Student: The target is a metal-dependent HD superfamily phosphohydrolase from Psychrobacter: MNEFSPIDAELGNRFTLHLLAINTDVTSAQAKTLWLDIAARYNEIQRDYHTLRHIQQLFAQFDKINHKLSKPHIIALALYYHDVIYDPARSDNELKSAAYAVKTLTRYLTDNQCQYIYALIIMTATHQLDELADHQKRSDAAYLLDMDLSILGVPWPDYERYAQAIRQEYVHVPIMDYRIGRITVLERLLVHPQLYLTEYYHERLEMQARENIAREIRFLRASE

The starting minibinder is: SPEMARVAAVYRRAMANPEDVPLLFRAGNEALNYLDRTSDPDERRQLDRIIHALARELPKQLS

This is the structural model for those sequences.
């Protein structure tokens, strides 16, 4: 994605406003420096799904539910950083992204805020809630995890584009190995009685997401 | 400048309707975009004040 696009500028301006809302001593120039590094990461050539388009889609969801969040600006920062490190050949992308977020944000945020962002990003690896004692933090984390999975519950034509983008990120994997691995991941999602943790996303997306996943599994098996 | 007047107008609408969170973000976006284009020191100071006022308002509306 070209860093000069109107979408890139809007995402960067949104990042600046969220960071300033947390710490008004941050300058717009400091926020822009952080943004340019984020944008460079999401513009890496090997990314097809995990791009600034993914981030834009997450903020479309955020705008629908931000009034339900206790710490919306912290959640927004976690969204920006959650896939900032991404290599499909690695199994520790979320750990690397969480560490990167803390290293970058520690100058501007408190230790408590950084630790919370770290935990939020780690949870995106499994989409399972940590045992957080704070009910408000658990509720916010559930919304973050559901926003990250909201792509599963979109109309089928959009789901199909998402599935193709994932295939492209795994283009080095032989197609039969990809199909086996993809089916395994999708079946693991279906084992859970609920895909979505919040009432808001469960009511709106659960049925469509299960239909989409089942449809992709049938397609992948028929192609065997 | 006419661009500063447009930014100021969007800002005034946003602060008059602060519960309209999308309008707050729109006002911020327009102010930050113009900050990147102007070298007028008076405009840059006014934009900085606008941006920080919007940033202080967001937590009130979202928390």
């Amino acid at each position: 994605m070209n860093e000069f696009s109107p979408i890139d500028a809007e995402l960067g301006n949104r990042f600046t406003l969220h960071l300033l809302a947390i710490n008004t001593d941050v300058t717009s120039a400091q926020a822009k420096t952080l943004w340019l590094d984020i944008a460079a990461r999401y513009n890496e050539i090997q990314r097809d799904y995990h791009t600034l388009r993914h981030i834009q889609q997450l903020f479309a969801q955020f705008d629908k539910i931000n009034h339900k969040l206790s710490k919306p600006h912290i959640i927004a920062l976690a969204l920006y950083y959650h896939d900032v490190i991404y290599d499909p050949a690695r199994s520790d992308n979320e750990l690397k992204s969480a560490a990167y977020a803390v290293k970058t944000l520690t100058r501007y945020l408190t230790d408590n805020q950084c630790q919370y962002i770290y935990a939020l990003i780690i949870m995106t690896a499994t989409h399972q809630l940590d045992e957080l004692a704070d009910h408000q933090k658990r509720s916010d984390a559930a919304y973050l995890l559901d926003m990250d999975l909201s792509i599963l519950g979109v109309p089928w034509p959009d789901y199909e584009r998402y599935a193709q983008a994932i295939r492209q990120e795994y283009v080095h994997v032989p197609i039969m190995d990809y199909r086996i691995g993809r089916i395994t991941v999708l079946e693991r999602l279906l084992v859970h009685p609920q895909l979505y943790l919040t009432e808001y996303y469960h009511e709106r997306l659960e049925m469509q997401a299960r239909e989409n996943i089942a449809r992709e599994i049938r397609f992948l098996r028929a192609s065997e | 400048s006419p661009e500063m007047a447009r930014v100021a107008a969007v800002y005034r609408r946003a602060m008059a309707n602060p519960e309209d969170v999308p309008l707050l973000f729109r006002a911020g976006n327009e102010a930050l975009n113009y900050l990147d284009r102007t070298s007028d020191p008076d405009e840059r100071r006014q934009l900085d004040r606008i941006i920080h006022a919007l940033a202080r308002e967001l937590p009130k509306q979202l928390s």

How does it sit on the target?

Tutor: All structures and binding outcomes here are computed, not measured. On binder helix 2, Phe25 lies against target Arg14, Leu17 and His18, and Leu32 against target Asn13, Thr16 and Leu17. Asn29 and Asn33 hydrogen-bond to target Asn13, while Asp36 forms a salt bridge with target Lys32. On binder helix 3, His52 hydrogen-bonds to the backbone of target Thr24, Ala55 meets target Leu20, Pro59 meets target Ala21 and His73, and Leu62 reaches target Asn66 and Pro72. This is our baseline, meaning the best design so far.

Student: Would you expect the binder replacements p.Asn33Ile and p.Ala55Met together to destabilise the complex?

Tutor: Yes, it is predicted to be greatly destabilised. Isoleucine cannot make Asn33's hydrogen bond to target Asn13, and methionine may crowd target Leu20. The variant has no reliable modelled placement, so neither explanation can be checked.

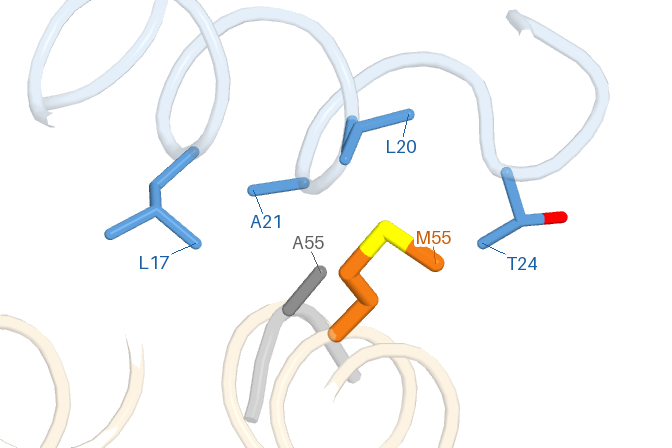
The p.Ala55Met replacement, with the old side chain gray, the new one orange, and target Leu17, Leu20, Ala21 and Thr24 blue. These views use one predicted model apiece and draw its polar contacts as dashes; the description keeps to bonds found in a majority of the models.

Student: Is binding better after p.Asn33Glu with p.Asp36Arg, or not?

Tutor: It's predicted to be far worse. Both new residues hydrogen-bond to target Asn13, but binder Asn29 loses its backbone bond there. Arg36 also puts a positive charge beside target Lys32, where Asp36 offers a salt bridge. Repulsion is a plausible cause, though Glu33 may contribute.

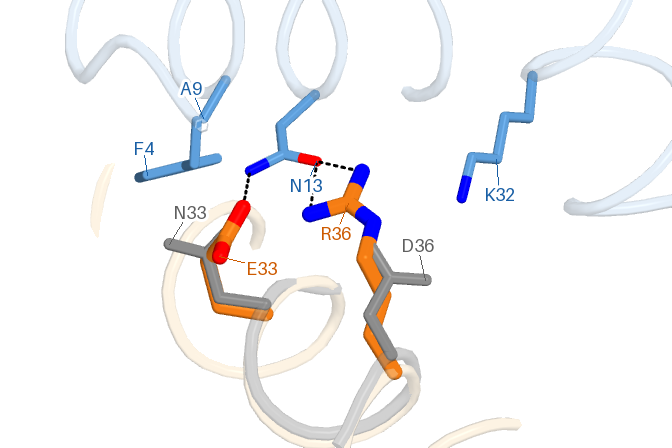
The p.Asn33Glu and p.Asp36Arg replacements with target Phe4, Ala9, Asn13 and Lys32.

Student: Compared with the baseline, does the p.Ile51Leu variant have improved binding?

Tutor: No, predicted binding declines. Ile51 grazes target Leu17 and Leu20, whereas leucine grazes only Leu17. The side chains are equal in size, so the position of the branch may matter.

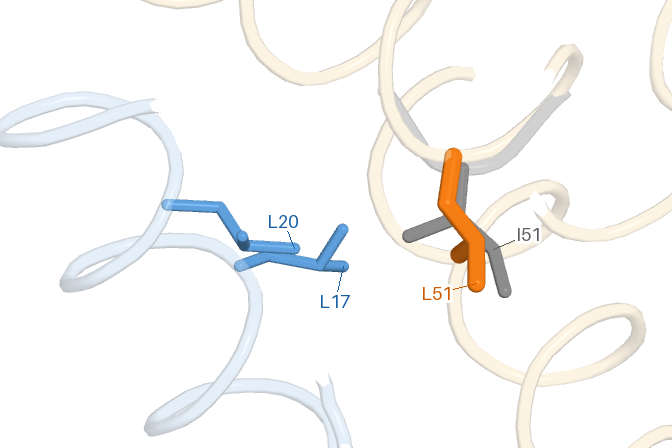
The p.Ile51Leu replacement with target Leu17 and Leu20.

Student: Does p.Leu58Val make this a better binder?

Tutor: No, a much worse one in the prediction. Leu58 lightly brushes target Leu17 and His73, and with valine the binder cannot be placed with confidence. Valine is shorter and less suited to helices, so it may sacrifice reach or helix stability.

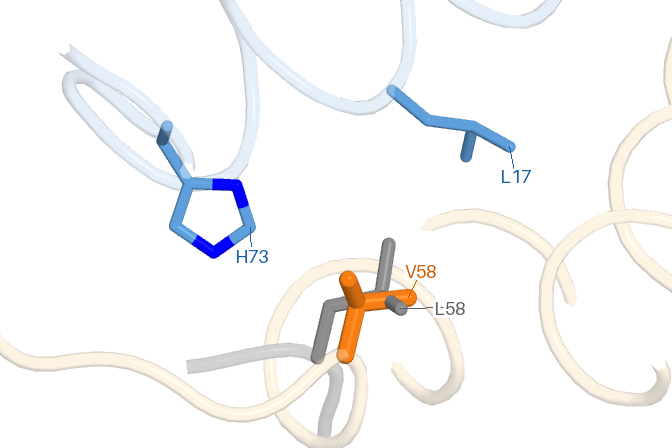
The p.Leu58Val replacement with target Leu17 and His73.

Student: Is p.Ile51Phe favourable or unfavourable for binding?

Tutor: Strongly unfavourable, as computed. Ile51's faint contacts with target Leu17 and Leu20 give way to an uncertain binding arrangement. Since leucine also loses ground, this position probably needs isoleucine's shape as well as its hydrophobicity.

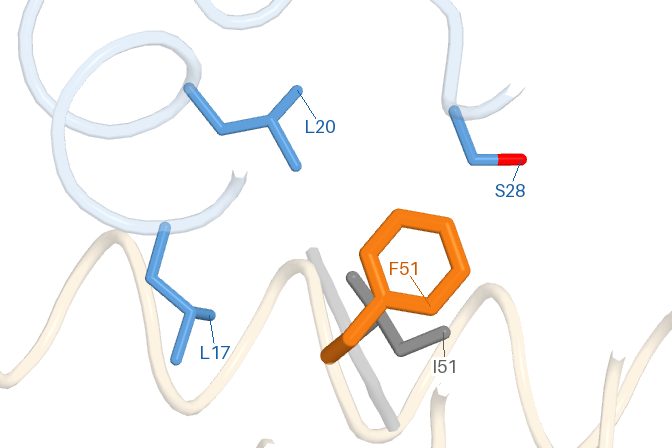
The p.Ile51Phe replacement with target Leu17, Leu20 and Ser28.

Student: How's binding affected by p.Ala5Glu with p.Lys60Ala?

Tutor: Positively, the prediction says, and both enter the baseline. Neither position 5, in helix 1, nor position 60, in helix 3, consistently touches the target before or after. Binder Leu58 does settle more firmly against target Leu17. The pair makes the binder more negative, but direct contacts don't explain the gain.

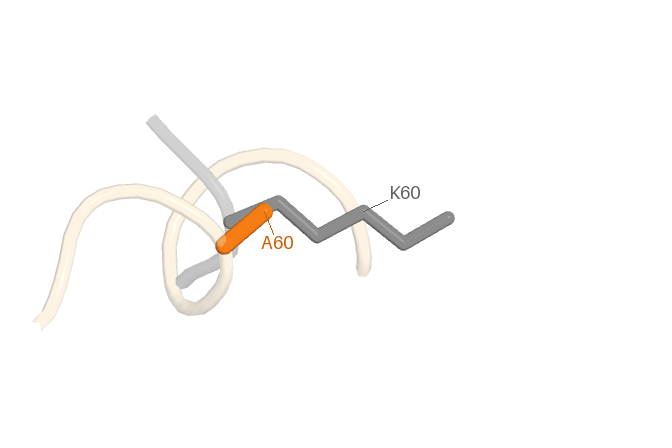
The p.Lys60Ala replacement, with no target residue near enough to draw.

Student: Would you expect p.Phe25Gln with p.Leu58Tyr to destabilise the complex?

Tutor: No, predicted stability stays about the same, so the baseline stands. Gln25 only skims target Arg14, Leu17 and Asp63, giving up the phenyl ring's close packing. Tyr58 keeps leucine's contacts with target Leu17 and His73 and adds His18. One ring may be compensating for the loss of another.

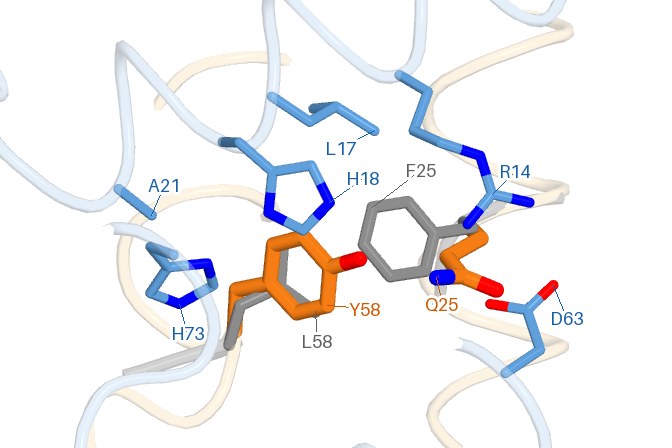
The p.Phe25Gln and p.Leu58Tyr replacements with target Arg14, Leu17, His18, Ala21, Asp63 and His73.

Student: Is binding better after p.His52Arg, or not?

Tutor: Not better; it is modelled as essentially unchanged, and the baseline keeps histidine. Arginine retains the hydrogen bond to the backbone of target Thr24 and adds one to that of Val26. Ordering a long side chain and stripping away its water may offset the extra bond.

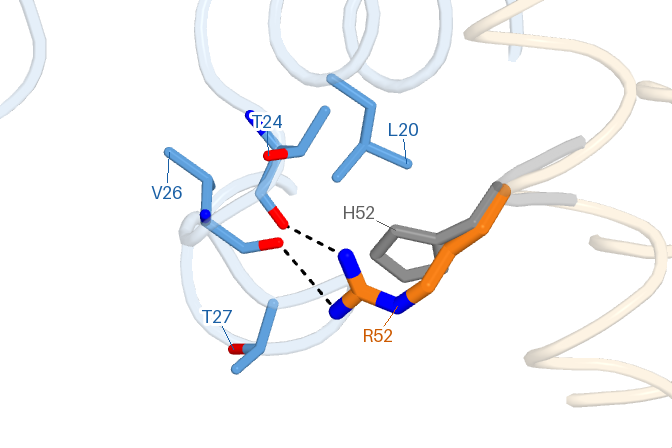
The p.His52Arg replacement with target Leu20, Thr24, Val26 and Thr27.

Student: Against the baseline, does the p.Ala55Tyr variant bind better?

Tutor: No, predicted binding declines sharply. Alanine's methyl group rests on target Leu20, while the tyrosine variant has no trustworthy placement. The helices probably approach too closely here to admit a ring.

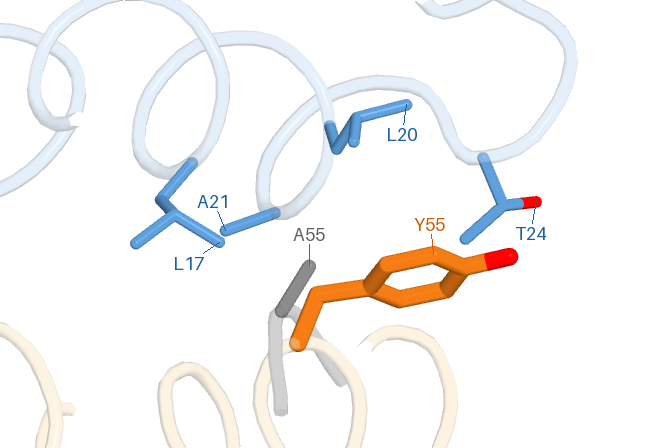
The p.Ala55Tyr replacement with target Leu17, Leu20, Ala21 and Thr24.

Student: Does p.His52Arg with p.Leu62Gln make this a better binder?

Tutor: Yes, it is predicted to, and both join the baseline. Arg52 again bonds to the backbone of target Thr24 and Val26. Leu62, by now against target Lys71 and Pro72, becomes a glutamine that nestles against target Ser70, with a hydrogen bond between their backbones. Since Arg52 alone looks neutral, Gln62 or the combination seems responsible, perhaps by seating the helix end against that loop.

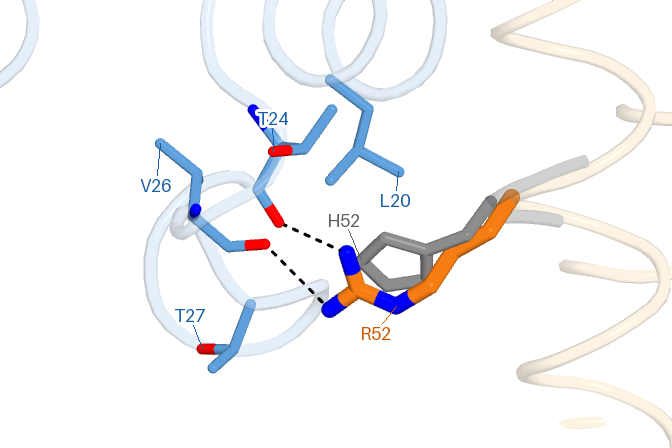
The p.His52Arg replacement in this variant, with target Leu20, Thr24, Val26 and Thr27.

Student: Is p.Pro59Arg favourable or unfavourable for binding?

Tutor: Favourable in the prediction, so it is carried forward. Pro59 at this stage has a backbone hydrogen bond to target His73; Arg59 instead lies against target Ala21. Binder Leu58 trades its packing with His73 for a backbone hydrogen bond, and binder Gln62 gains contact with target Pro72. Proline disrupts helices, so removing it may let helix 3 settle better.

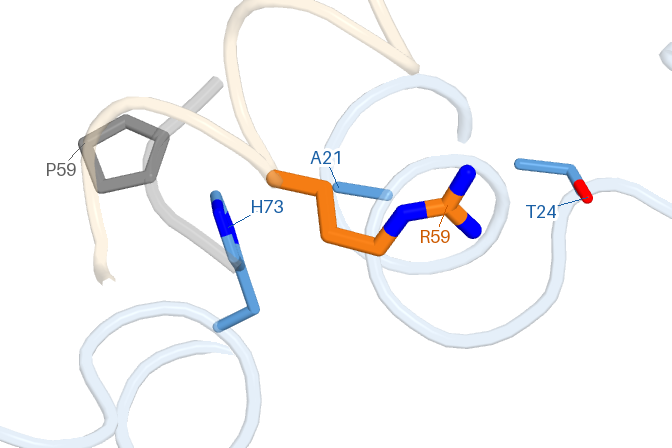
The p.Pro59Arg replacement, with the old binder overlaid on the new pose beside target Ala21, Thr24 and His73.

Student: How's binding affected by p.Asn29His with p.Ala55Ile?

Tutor: Negatively, as modelled. His29 keeps asparagine's contacts with target Glu10 and Asn13 and adds Ala9, while Ile55 reaches target Leu17 as well as Leu20. Contacts also appear elsewhere, but binder Arg52 loses its bond to target Thr24. Bulk at 55 may shift the binder, so more contact need not mean a better fit.

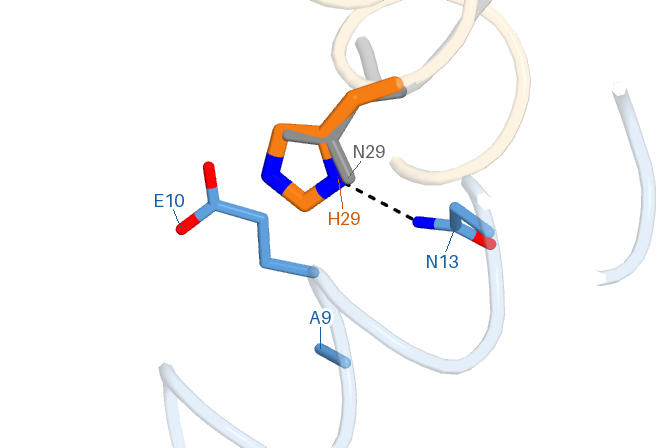
The p.Asn29His replacement with target Ala9, Glu10 and Asn13.

Student: Would you expect p.Leu35Tyr with p.Ala55Ser to destabilise the complex?

Tutor: Yes, it is expected to be severely destabilised. In helix 2, Leu35 just reaches target Ser28, and tyrosine makes no lasting contact. Ser55 still meets target Leu20. Its hydroxyl may suit that greasy neighbour poorly, or tyrosine may disturb the binder's fold; the contacts don't settle it.

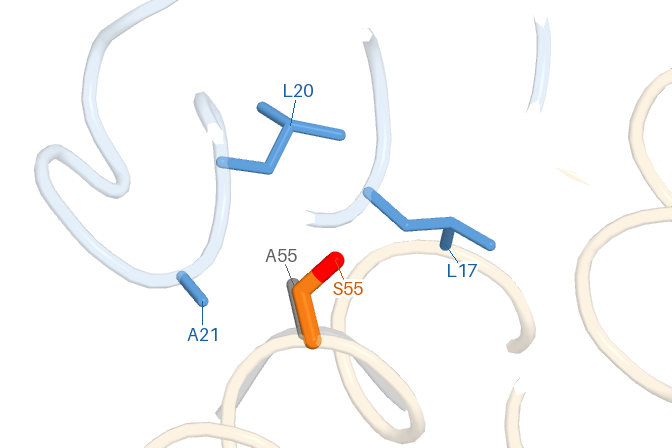
The p.Ala55Ser replacement with target Leu17, Leu20 and Ala21.

Student: Is binding better after p.Phe25Thr with p.Asn33Tyr, or not?

Tutor: It's predicted to be worse. Thr25 keeps target Arg14 but loses Leu17 and His18. Tyr33 exchanges the hydrogen bond to target Asn13 for contact with Ala9. Either loss could matter, despite a new contact between binder Val21 and target Asn66.

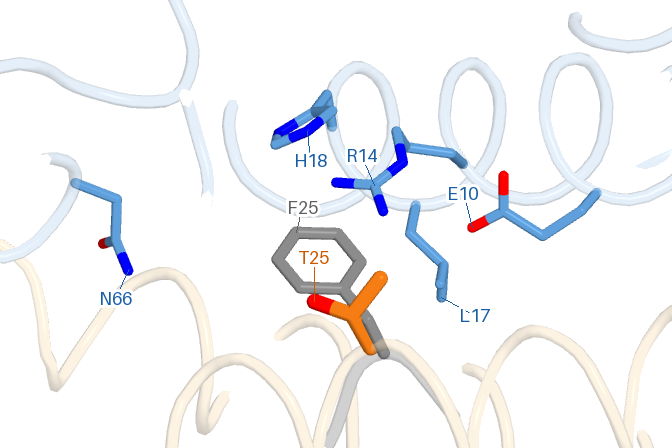
The p.Phe25Thr replacement with target Glu10, Arg14, Leu17, His18 and Asn66.

Student: Compared with the baseline, does p.Asn29His alone improve binding?

Tutor: No, predicted binding is on a par, and asparagine stays. Histidine likewise sits against target Glu10 and Asn13 and hydrogen-bonds to the latter. This suggests that Ile55, alone or in combination, causes the decline when the two replacements are paired.

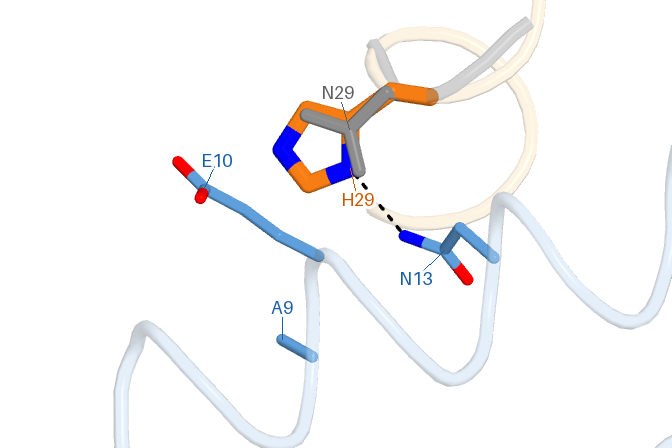
The lone p.Asn29His replacement with target Ala9, Glu10 and Asn13.

Student: Which design comes out best overall?

Tutor: The one carrying p.Ala5Glu, p.His52Arg, p.Pro59Arg, p.Lys60Ala and p.Leu62Gln. It is predicted to bind far better than the start, with a confidently modelled interface: SPEMERVAAVYRRAMANPEDVPLLFRAGNEALNYLDRTSDPDERRQLDRIIRALARELRAQQS

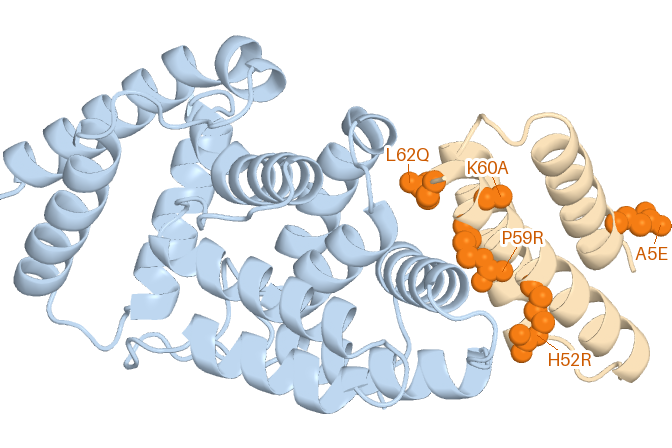
The whole final complex, with the target pale blue, the binder pale orange, and side chains that differ from the start as orange spheres.

Student: So what does this target want from a binder?

Tutor: The predictions favour a closely fitted hydrophobic face over target Leu17 and Leu20, supplied by binder Phe25, Leu32, Ala55 and Leu58. Position 55 seems to need a small, nonpolar side chain, though only tyrosine is tested there alone. Isoleucine is preferred at 51 despite its light contact. Losing the ring at 25 is tolerated in the variant that gains one at 58.

Around that face, they favour hydrogen-bonding side chains at binder 29 and 33 for target Asn13, aspartate at 36 for target Lys32, and histidine or arginine at 52 for the backbone of target Thr24. Near target Pro72 and His73, they prefer arginine over proline at binder 59, and glutamine over leucine at 62, at least alongside Arg52.

They argue against bulk at binder 55, valine at 58, and leucine or phenylalanine at 51. More tentatively, since the evidence comes from paired replacements, they also disfavour serine at 55, giving up Asn33, and placing a positive charge beside target Lys32.